Nanobody design against a bacterial 5-formyltetrahydrofolate cyclo-ligase

The target, 5-formyltetrahydrofolate cyclo-ligase from Gammaproteobacteria: MTASERKEEQRRELIRRRLALDEGQRERADAAISGAVRRLVDELDFGIIAGFVAHRGEPDLSAALSWLDEEDRAVLLPVVRDLDMHFRRWRPDAAMKANRFGIPEPVGSEGFAPAQIDLVLMPLVGFAADGARLGMGAGFYDRAFAFRHGRPDDLPRLVGVAYAVQEAESLPVDDWDVPLDGIITEQGLRWFE

The starting nanobody, numbered sequentially like the target: EVQLQASGGGFVQPGGSLRLSCAASGSIFSAKIMGWFRQAPGKEREFVSAIYKSWGGFSYYADSVKGRFTISRDNSKNTVYLQMNSLRAEDTATYYCAPGYGVDDVSDYIYWGQGTQVTVSS

In silico complex, binder last:
């Protein structure tokens, strides 16, 4: 119970830090993040990558995802149904529809099971050096990738994407939280473990 | 310096059309979302429309303007447009454009430039 209250207070503070970045900082950081994503996918030859549409000041992955599609990789975006998260193929000219959160989702394209994905680029509110992460609290990624618990070397690789200011000294963790394998910020990729 | 300029307002009769433009500096135009808001005298600023830079230019509209207004963007000119058709008296307001990170919440928009006045009157 107290972990839930601490999560909410930290969530508010970390979102405030993220929203405080100016446009120049964001533009430079987004470019660096996109470069790191492209290098990661290229170096490990990932074929199926799930990204996200930036919401409330999250890093903008659109350039990296478009590049991955140009390189003939399957790029996926989340589709939310009720309490669950699904994944559908996205291309730059895809038909899209906003979900109940106002986030665009691809319509009519091929669906993929979470276990088919090689790399998941995960949005988050905060992260810590031990791989703990704090999301928006709805648990969509935790439920979708629960099968990764206890299997640290398996696919998909779960890599958070955030700005450096979103790092906290510590974050409260629940047993069902799916930890990150790594984090990409404008400072580069860092693997946890 | 931040440069954000909305233009294209004016007087028009009910049923008429106007096209607003929002020219922005390169750094402002690189924002993930550009939005249009409007404010009538004595009222709060309200959402009109928004468009993503990416994602195929995915666009949002307030219910009160759907089917009548169309937002578009021209990245080569660092400009966002709002085509307003079938204008009504209740569309009278000062129209503002702004860069943002959300959709219809004023608090998710970062900078506010000068507005452009739209007056719909017989």
């Amino acid at each position: 119970m107290t972990a839930s209250e601490r999560k909410e207070e930290q969530r508010r503070e970390l979102i405030r830090r993220r929203l405080a970045l100016d446009e120049g900082q964001r533009e430079r950081a987004d470019a660096a993040i996109s470069g790191a994503v492209r290098r990661l996918v290229d170096e490990l030859d990932f074929g199926i990558i799930a990204g996200f549409v930036a919401h409330r000041g999250e890093p903008d992955l659109s350039a990296a995802l478009s590049w991955l599609d140009e390189e003939d990789r399957a790029v996926l975006l989340p589709v939310v149904r009720d309490l669950d998260m699904h994944f559908r193929r996205w291309r730059p000219d895809a038909a899209m529809k906003a979900n109940r959160f106002g986030i665009p989702e691809p319509v009519g394209s091929e669906g993929f099971a979470p276990a088919q994905i090689d790399l998941v680029l995960m949005p988050l509110v905060g992260f810590a050096a031990d791989g703990a992460r704090l999301g928006m609290g709805a648990g969509f990624y935790d439920r979708a990738f629960a099968f990764r618990h206890g299997r640290p070397d398996d696919l998909p690789r779960l890599v958070g994407v955030a700005y450096a200011v979103q790092e906290a000294e510590s974050l409260p963790v629940d047993d069902w939280d799916v930890p990150l394998d790594g984090i990409i910020t404008e400072q580069g990729l860092r693997w946890f473990e | 310096e931040v440069q954000l300029q909305a233009s294209g307002g004016g007087f028009v009769q009910p049923g008429g059309s106007l096209r607003l433009s929002c020219a922005a500096s390169g750094s402002i135009f690189s924002a993930k979302i550009m939005g249009w808001f409007r404010q009538a005298p004595g009222k709060e600023r309200e959402f009109v429309s928004a468009i993503y830079k990416s994602w195929g230019g995915f666009s949002y509209y307030a219910d009160s303007v759907k089917g009548r207004f169309t937002i578009s963007r021209d990245n080569s000119k660092n400009t966002v447009y709002l085509q307003m058709n079938s204008l009504r008296a209740e569309d009278t307001a000062t129209y503002y454009c702004a860069p943002g990170y959300g959709v219809d919440d004023v608090s998710d928009y970062i900078y506010w430039g000068q507005g452009t006045q739209v007056t719909v009157s017989s």

The site ran from a charged helix carrying target E23, R26 and E27, across a loop spanning F52 to D60, to a largely nonpolar patch around L65, L77 and W90. Beside it lay strand residues M96 to A98 and G102 to P104. All structures and binding effects described here were computed, not measured. Each trial was compared with the best design so far, called the reference.

The first trial combined S30→G in CDR1 with K53→R in CDR2. S30 had grazed target E23 and E27, while K53 had no steady partner. The variant underperformed in silico and could not be placed confidently on the target. Such light contacts offered little explanation.

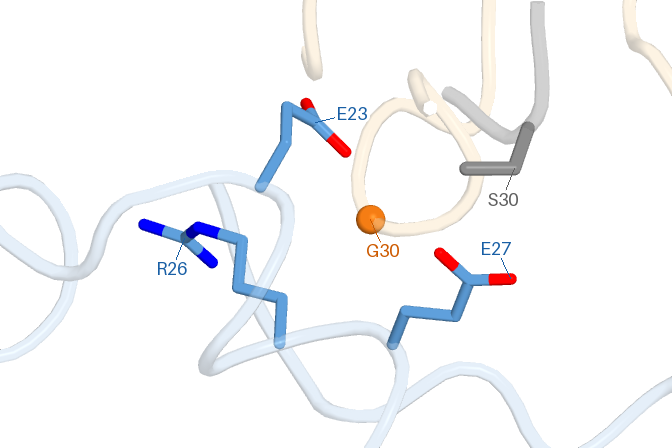
S30→G near target E23, R26 and E27, with the variant laid onto the earlier pose (old side chain gray, new orange, target blue). Each close-up shows one of several predicted models, with close polar atoms joined by dashes; some don't hold up in repeat predictions, and the text doesn't count them.

The second trial paired A31→M with F58→M. A31 had only brushed target E23, whereas F58 in CDR2 lay against target M96, K97, A98 and P104. The pair was predicted to be strongly deleterious, and no reliable binding mode emerged. A flexible methionine may have covered that surface less well than a flat ring, though either change could have been responsible.

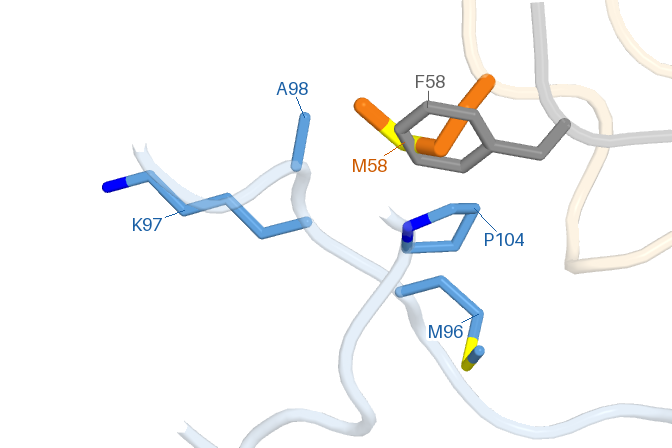
F58→M beside target M96, K97, A98 and P104.

Next came S27→I and Y52→I. S27 had been in marginal contact with target E23, and Y52 rested on target V53 and P104. This design underperformed badly in silico, its position left uncertain. A branched isoleucine might not replace the tyrosine's broad face, but the effect of S27→I could not be separated out.

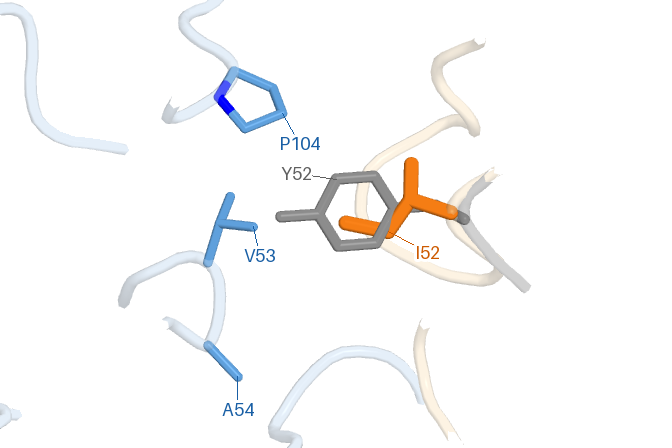
Y52→I near target V53, A54 and P104, with the variant laid onto the earlier pose.

The fourth trial joined K53→R, at a position without a stable contact, to V103→G in CDR3, where the valine had skimmed target G102. The result was predicted to be neutral. R53 found no partner, G103 lightly touched target H55 and F101, and binder Y60 lost its hydrogen bond to the target G102 backbone. Both changed positions seemed peripheral.

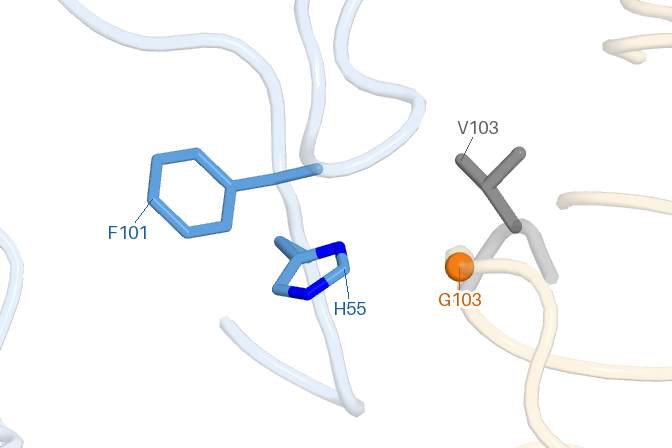
V103→G near target H55 and F101, with the old binder laid onto the new pose.

Y101→R was then tried alone. This CDR3 tyrosine had hydrogen-bonded to target E23 and R26, leaned on R26, R56 and G57, and paired backbone to backbone with R56. In silico, the variant performed about as well as the reference. The arginine kept the backbone pairing, formed a salt bridge with E23 and hydrogen-bonded to the backbone of target L19 and L21. It also put positive charge close to R26, which may have offset the gains.

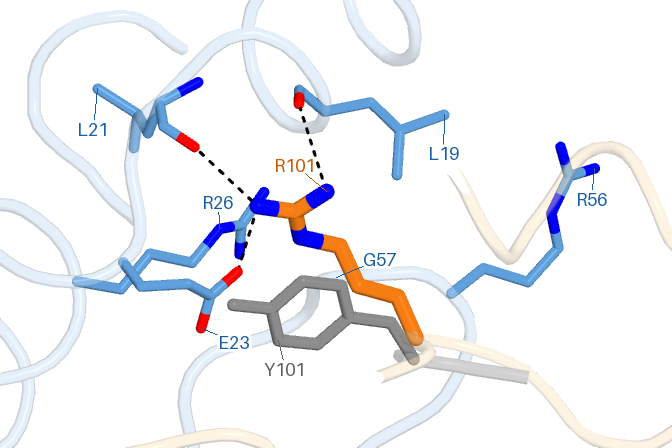
Y101→R among target L19, L21, E23, R26, R56 and G57.

The sixth trial made S54→T and Y101→H, replacing a serine hydrogen-bonded to target S62 and that same tyrosine between helix and loop. The prediction was again neutral. T54 merely rested against S62, while H101 kept the bonds to E23 and the R56 backbone, and binder K32 gained a hydrogen bond to target Y163. Position 101 apparently accepted several side chains able to donate a hydrogen bond to E23.

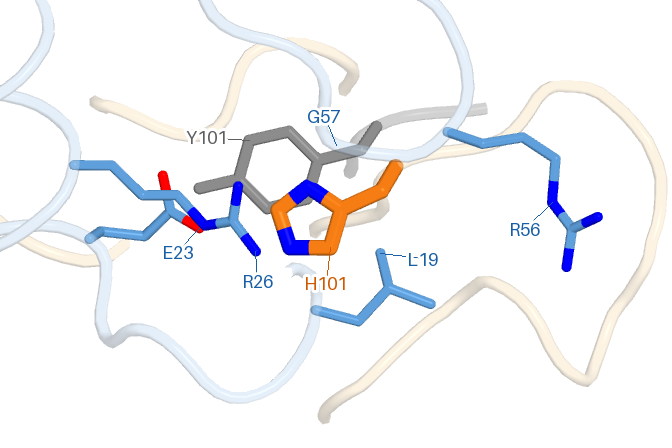
Y101→H among target L19, E23, R26, R56 and G57.

W55→Y came with Y101→W. W55 in CDR2 had nestled among target F52, V53, S62, L65, L77 and W90, while Y101 lay on R26, R56 and G57. Together the changes were predicted to be deleterious, and the complex could not be modelled with confidence. A smaller, more polar ring may have filled the hydrophobic patch poorly, or tryptophan may have been too bulky at 101.

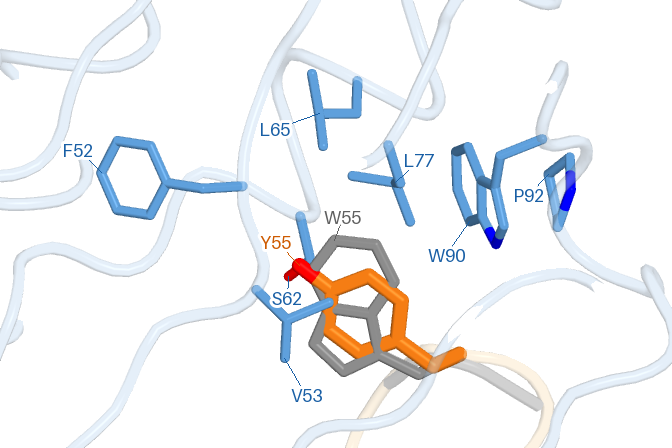
W55→Y among target F52, V53, S62, L65, L77, W90 and P92.

The eighth trial combined K53→R and G56→L, two CDR2 positions with no lasting hold on the target. The variant underperformed severely in silico and settled into no clear orientation. Since R53 had been tolerated in the fourth trial, leucine was the likelier cause. Glycine permits backbone angles that leucine disfavors, and the loop may have needed them to present W55 and F58.

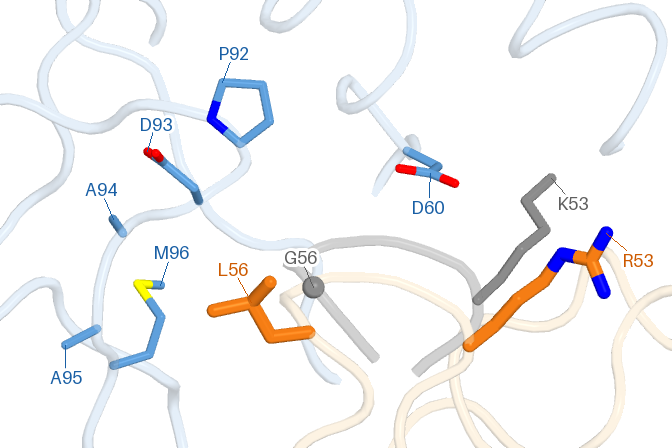
G56→L and K53→R near target D60 and P92 to M96.

K32→Y was a single change in CDR1. The lysine had formed a salt bridge with target D30 and touched A54 and D60, while sitting near the like-charged R26. Tyrosine was predicted to be strongly beneficial, and this design became the reference. Y32 lay against target A54, H55 and D60 and hydrogen-bonded to the loop backbone from H55 to E58. Binder I110 and Y111 also came onto target E23, Y111 with a hydrogen bond, although Y101 lost its bond to R26. A rigid ring with a polar tip probably suited the exposed backbone, and removed a repulsion as well.

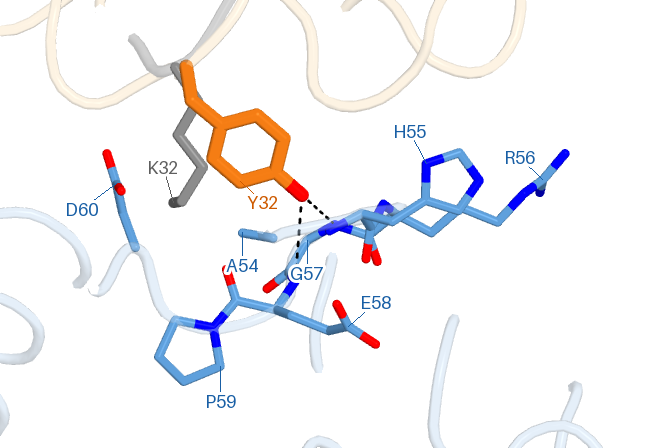
K32→Y against the target loop from A54 to D60.

On that background, the tenth trial made F29→K and Y101→R. F29 had no steady contact, and Y101 still lay on target R26, R56 and G57. The pair outperformed the reference in silico and replaced it. K29 rested against target E27 and R101 formed a salt bridge with E23. Binder S27 and S30 gained hydrogen bonds to E27 and E23 respectively, while Y32 lost its bond to the R56 backbone and Y111 its bond to E23. Positive charge plausibly complemented the helix's glutamates. Y101→R alone had been neutral on the starting design, so the gain could have come from K29, the combination or the new background.

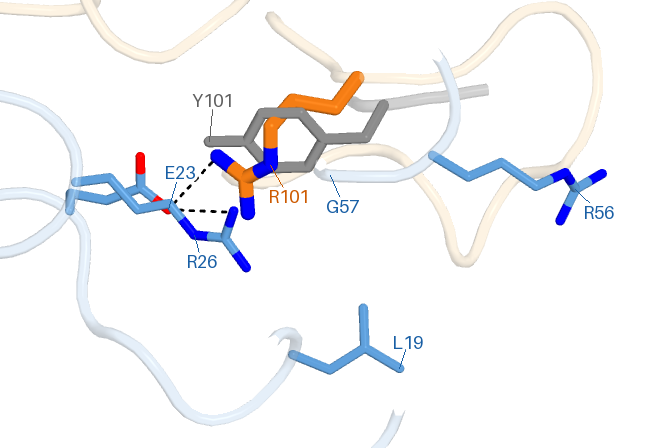
Y101→R among target L19, E23, R26, R56 and G57.

K53→R was next paired with V106→T in CDR3. K53 by now grazed target D60, and V106 had no regular partner. This combination was predicted to be beneficial, and both changes were carried forward. Neither new side chain engaged the target steadily. Binder S30 settled against target E23, and R101 lost its backbone pairing with R56. The contacts did not explain the gain.

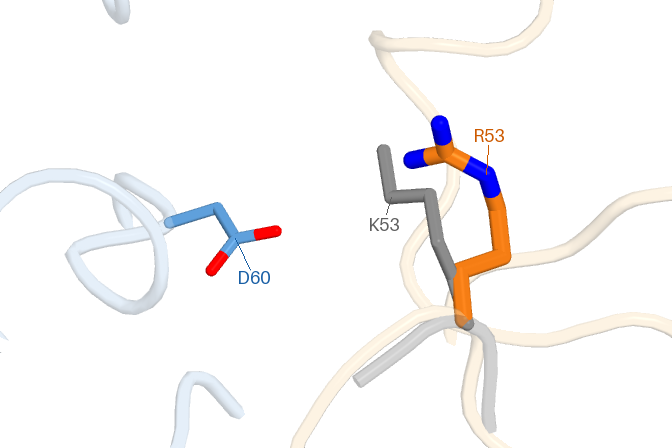
K53→R near target D60.

The twelfth trial tested Y52→W alone, at the ring resting on target V53 and P104. Tryptophan underperformed in silico. It touched the same residues, so the extra bulk brought no new partner and perhaps fitted less well. Together with the isoleucine trial, this suggested a preference for tyrosine's size and shape.

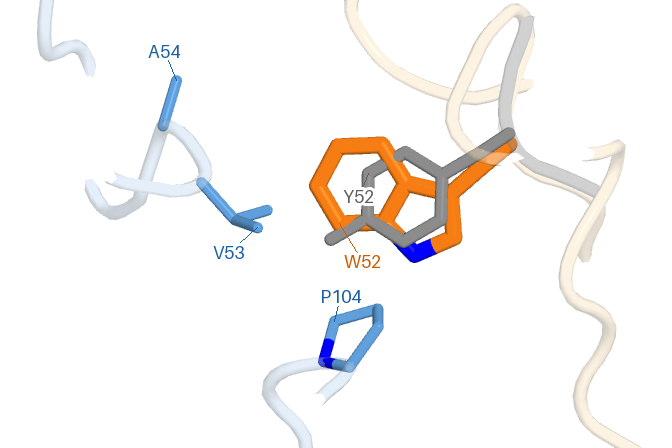
Y52→W beside target V53, A54 and P104.

S30→G and F58→A followed. S30 now hydrogen-bonded to target E23 and touched R26, and F58 still covered M96 to A98 and P104. The predicted effect was strongly deleterious. G30 barely reached E23, and A58 kept M96 and P104 but lost K97 and A98. Binder W55 picked up contacts with M96 and P104, while S27 lost its bond to target E27 and Y32 its bond to the E58 backbone. Trimming both side chains likely loosened both ends of the interface.

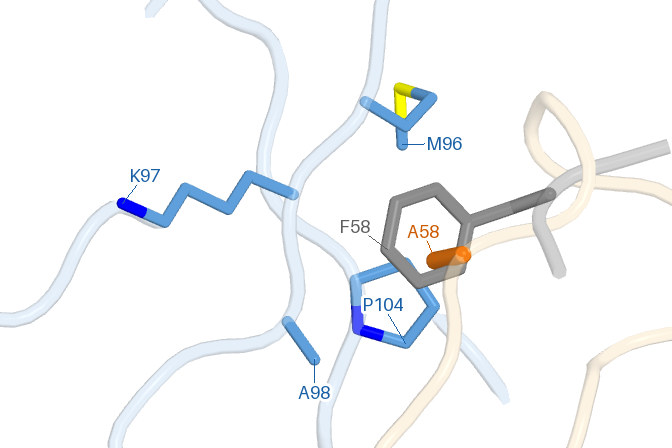
F58→A beside target M96, K97, A98 and P104.

The fourteenth trial made Y32→P and R101→Y, replacing the tyrosine bonded to the target G57 and E58 backbone and the arginine paired with E23. In silico, it underperformed by a wide margin. Y101 recovered its original contacts, but P32 held nothing steadily, and binder S27 and S30 lost their hydrogen bonds to the helix. Because Y101 had worked well alongside Y32, proline was the main suspect: it has neither the reach nor a hydrogen-bond donor.

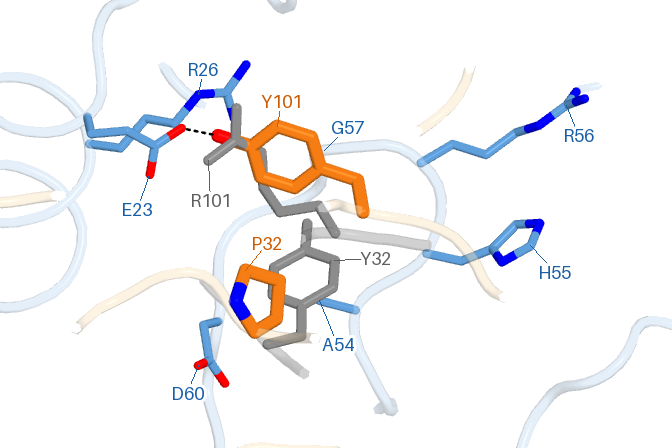
R101→Y and Y32→P near target E23, R26, A54 to G57 and D60.

I110→F and Y111→R changed neighboring CDR3 residues that both leaned on target E23. They were predicted to be highly deleterious. Both still touched E23, and R111 formed a salt bridge with it, but binder R101 lost its own salt bridge and S30 its hydrogen bond to that glutamate. The new side chains may have displaced better-placed partners.

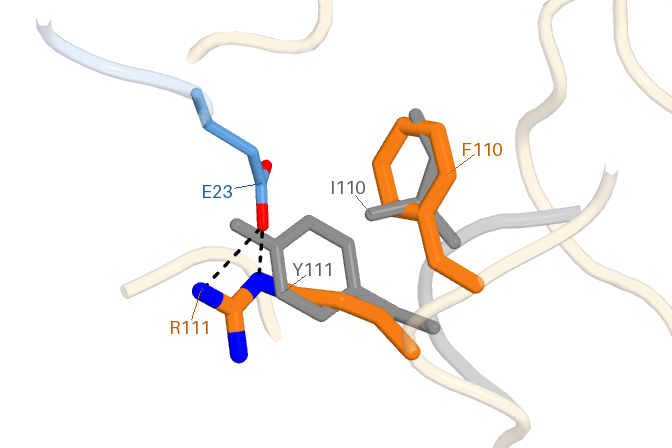
Y111→R and I110→F around target E23.

The sixteenth trial combined F58→D, at the ring over target M96 to A98 and P104, with Y111→F, at the tyrosine against E23. This variant heavily underperformed the reference in silico. D58 lost A98, F111 no longer held E23, and hydrogen bonds from binder S27 to target E27 and from binder S54 to target S62 disappeared, despite new backbone bonds from Y52 and Y60. A carboxylate probably suited the largely nonpolar strand surface poorly, though the missing hydroxyl at 111 may also have mattered.

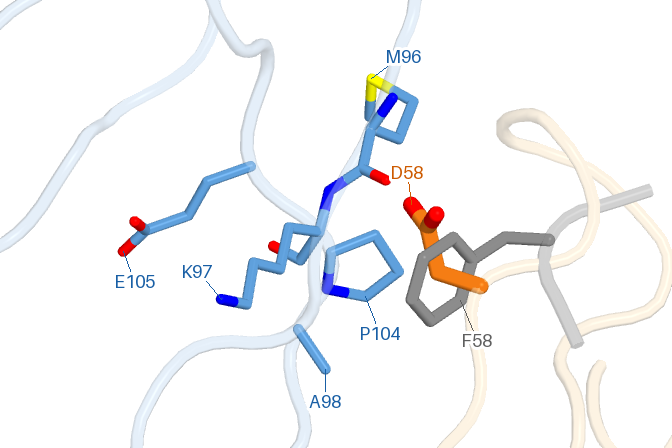
F58→D beside target M96, K97, A98, P104 and E105.

The best design overall came from the eleventh trial and carried F29→K, K32→Y, K53→R, Y101→R and V106→T. It far outperformed the starting nanobody in silico, with a confidently modelled interface.

Its sequence: EVQLQASGGGFVQPGGSLRLSCAASGSIKSAYIMGWFRQAPGKEREFVSAIYRSWGGFSYYADSVKGRFTISRDNSKNTVYLQMNSLRAEDTATYYCAPGRGVDDTSDYIYWGQGTQVTVSS

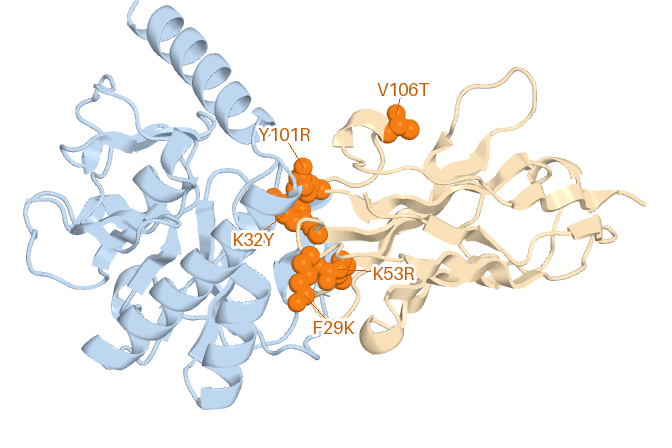
The final complex, with the target pale blue, the binder pale orange and side chains that differ from the start as orange spheres.

For this target, the predictions favored an aromatic core on the binder. The clearest case was tyrosine at 32, lying on the target loop and bonding to the G57 and E58 backbone. Tyrosine at 52 suited target V53 and P104. Tryptophan at 55 filled the patch around L65, L77 and W90, and phenylalanine at 58 covered M96 to A98, although those two positions were only varied alongside others. Binder S54 and Y60 added hydrogen bonds to target S62 and the G102 backbone.

Along the target helix, the predictions favored polar and basic partners: binder S27 and K29 at E27, and S30 and R101 at E23, supported by I110 and Y111. They argued against shrinking or charging the core aromatics, enlarging Y52, putting proline at 32, replacing G56 with a bulky residue, or crowding E23 at the expense of its existing partners.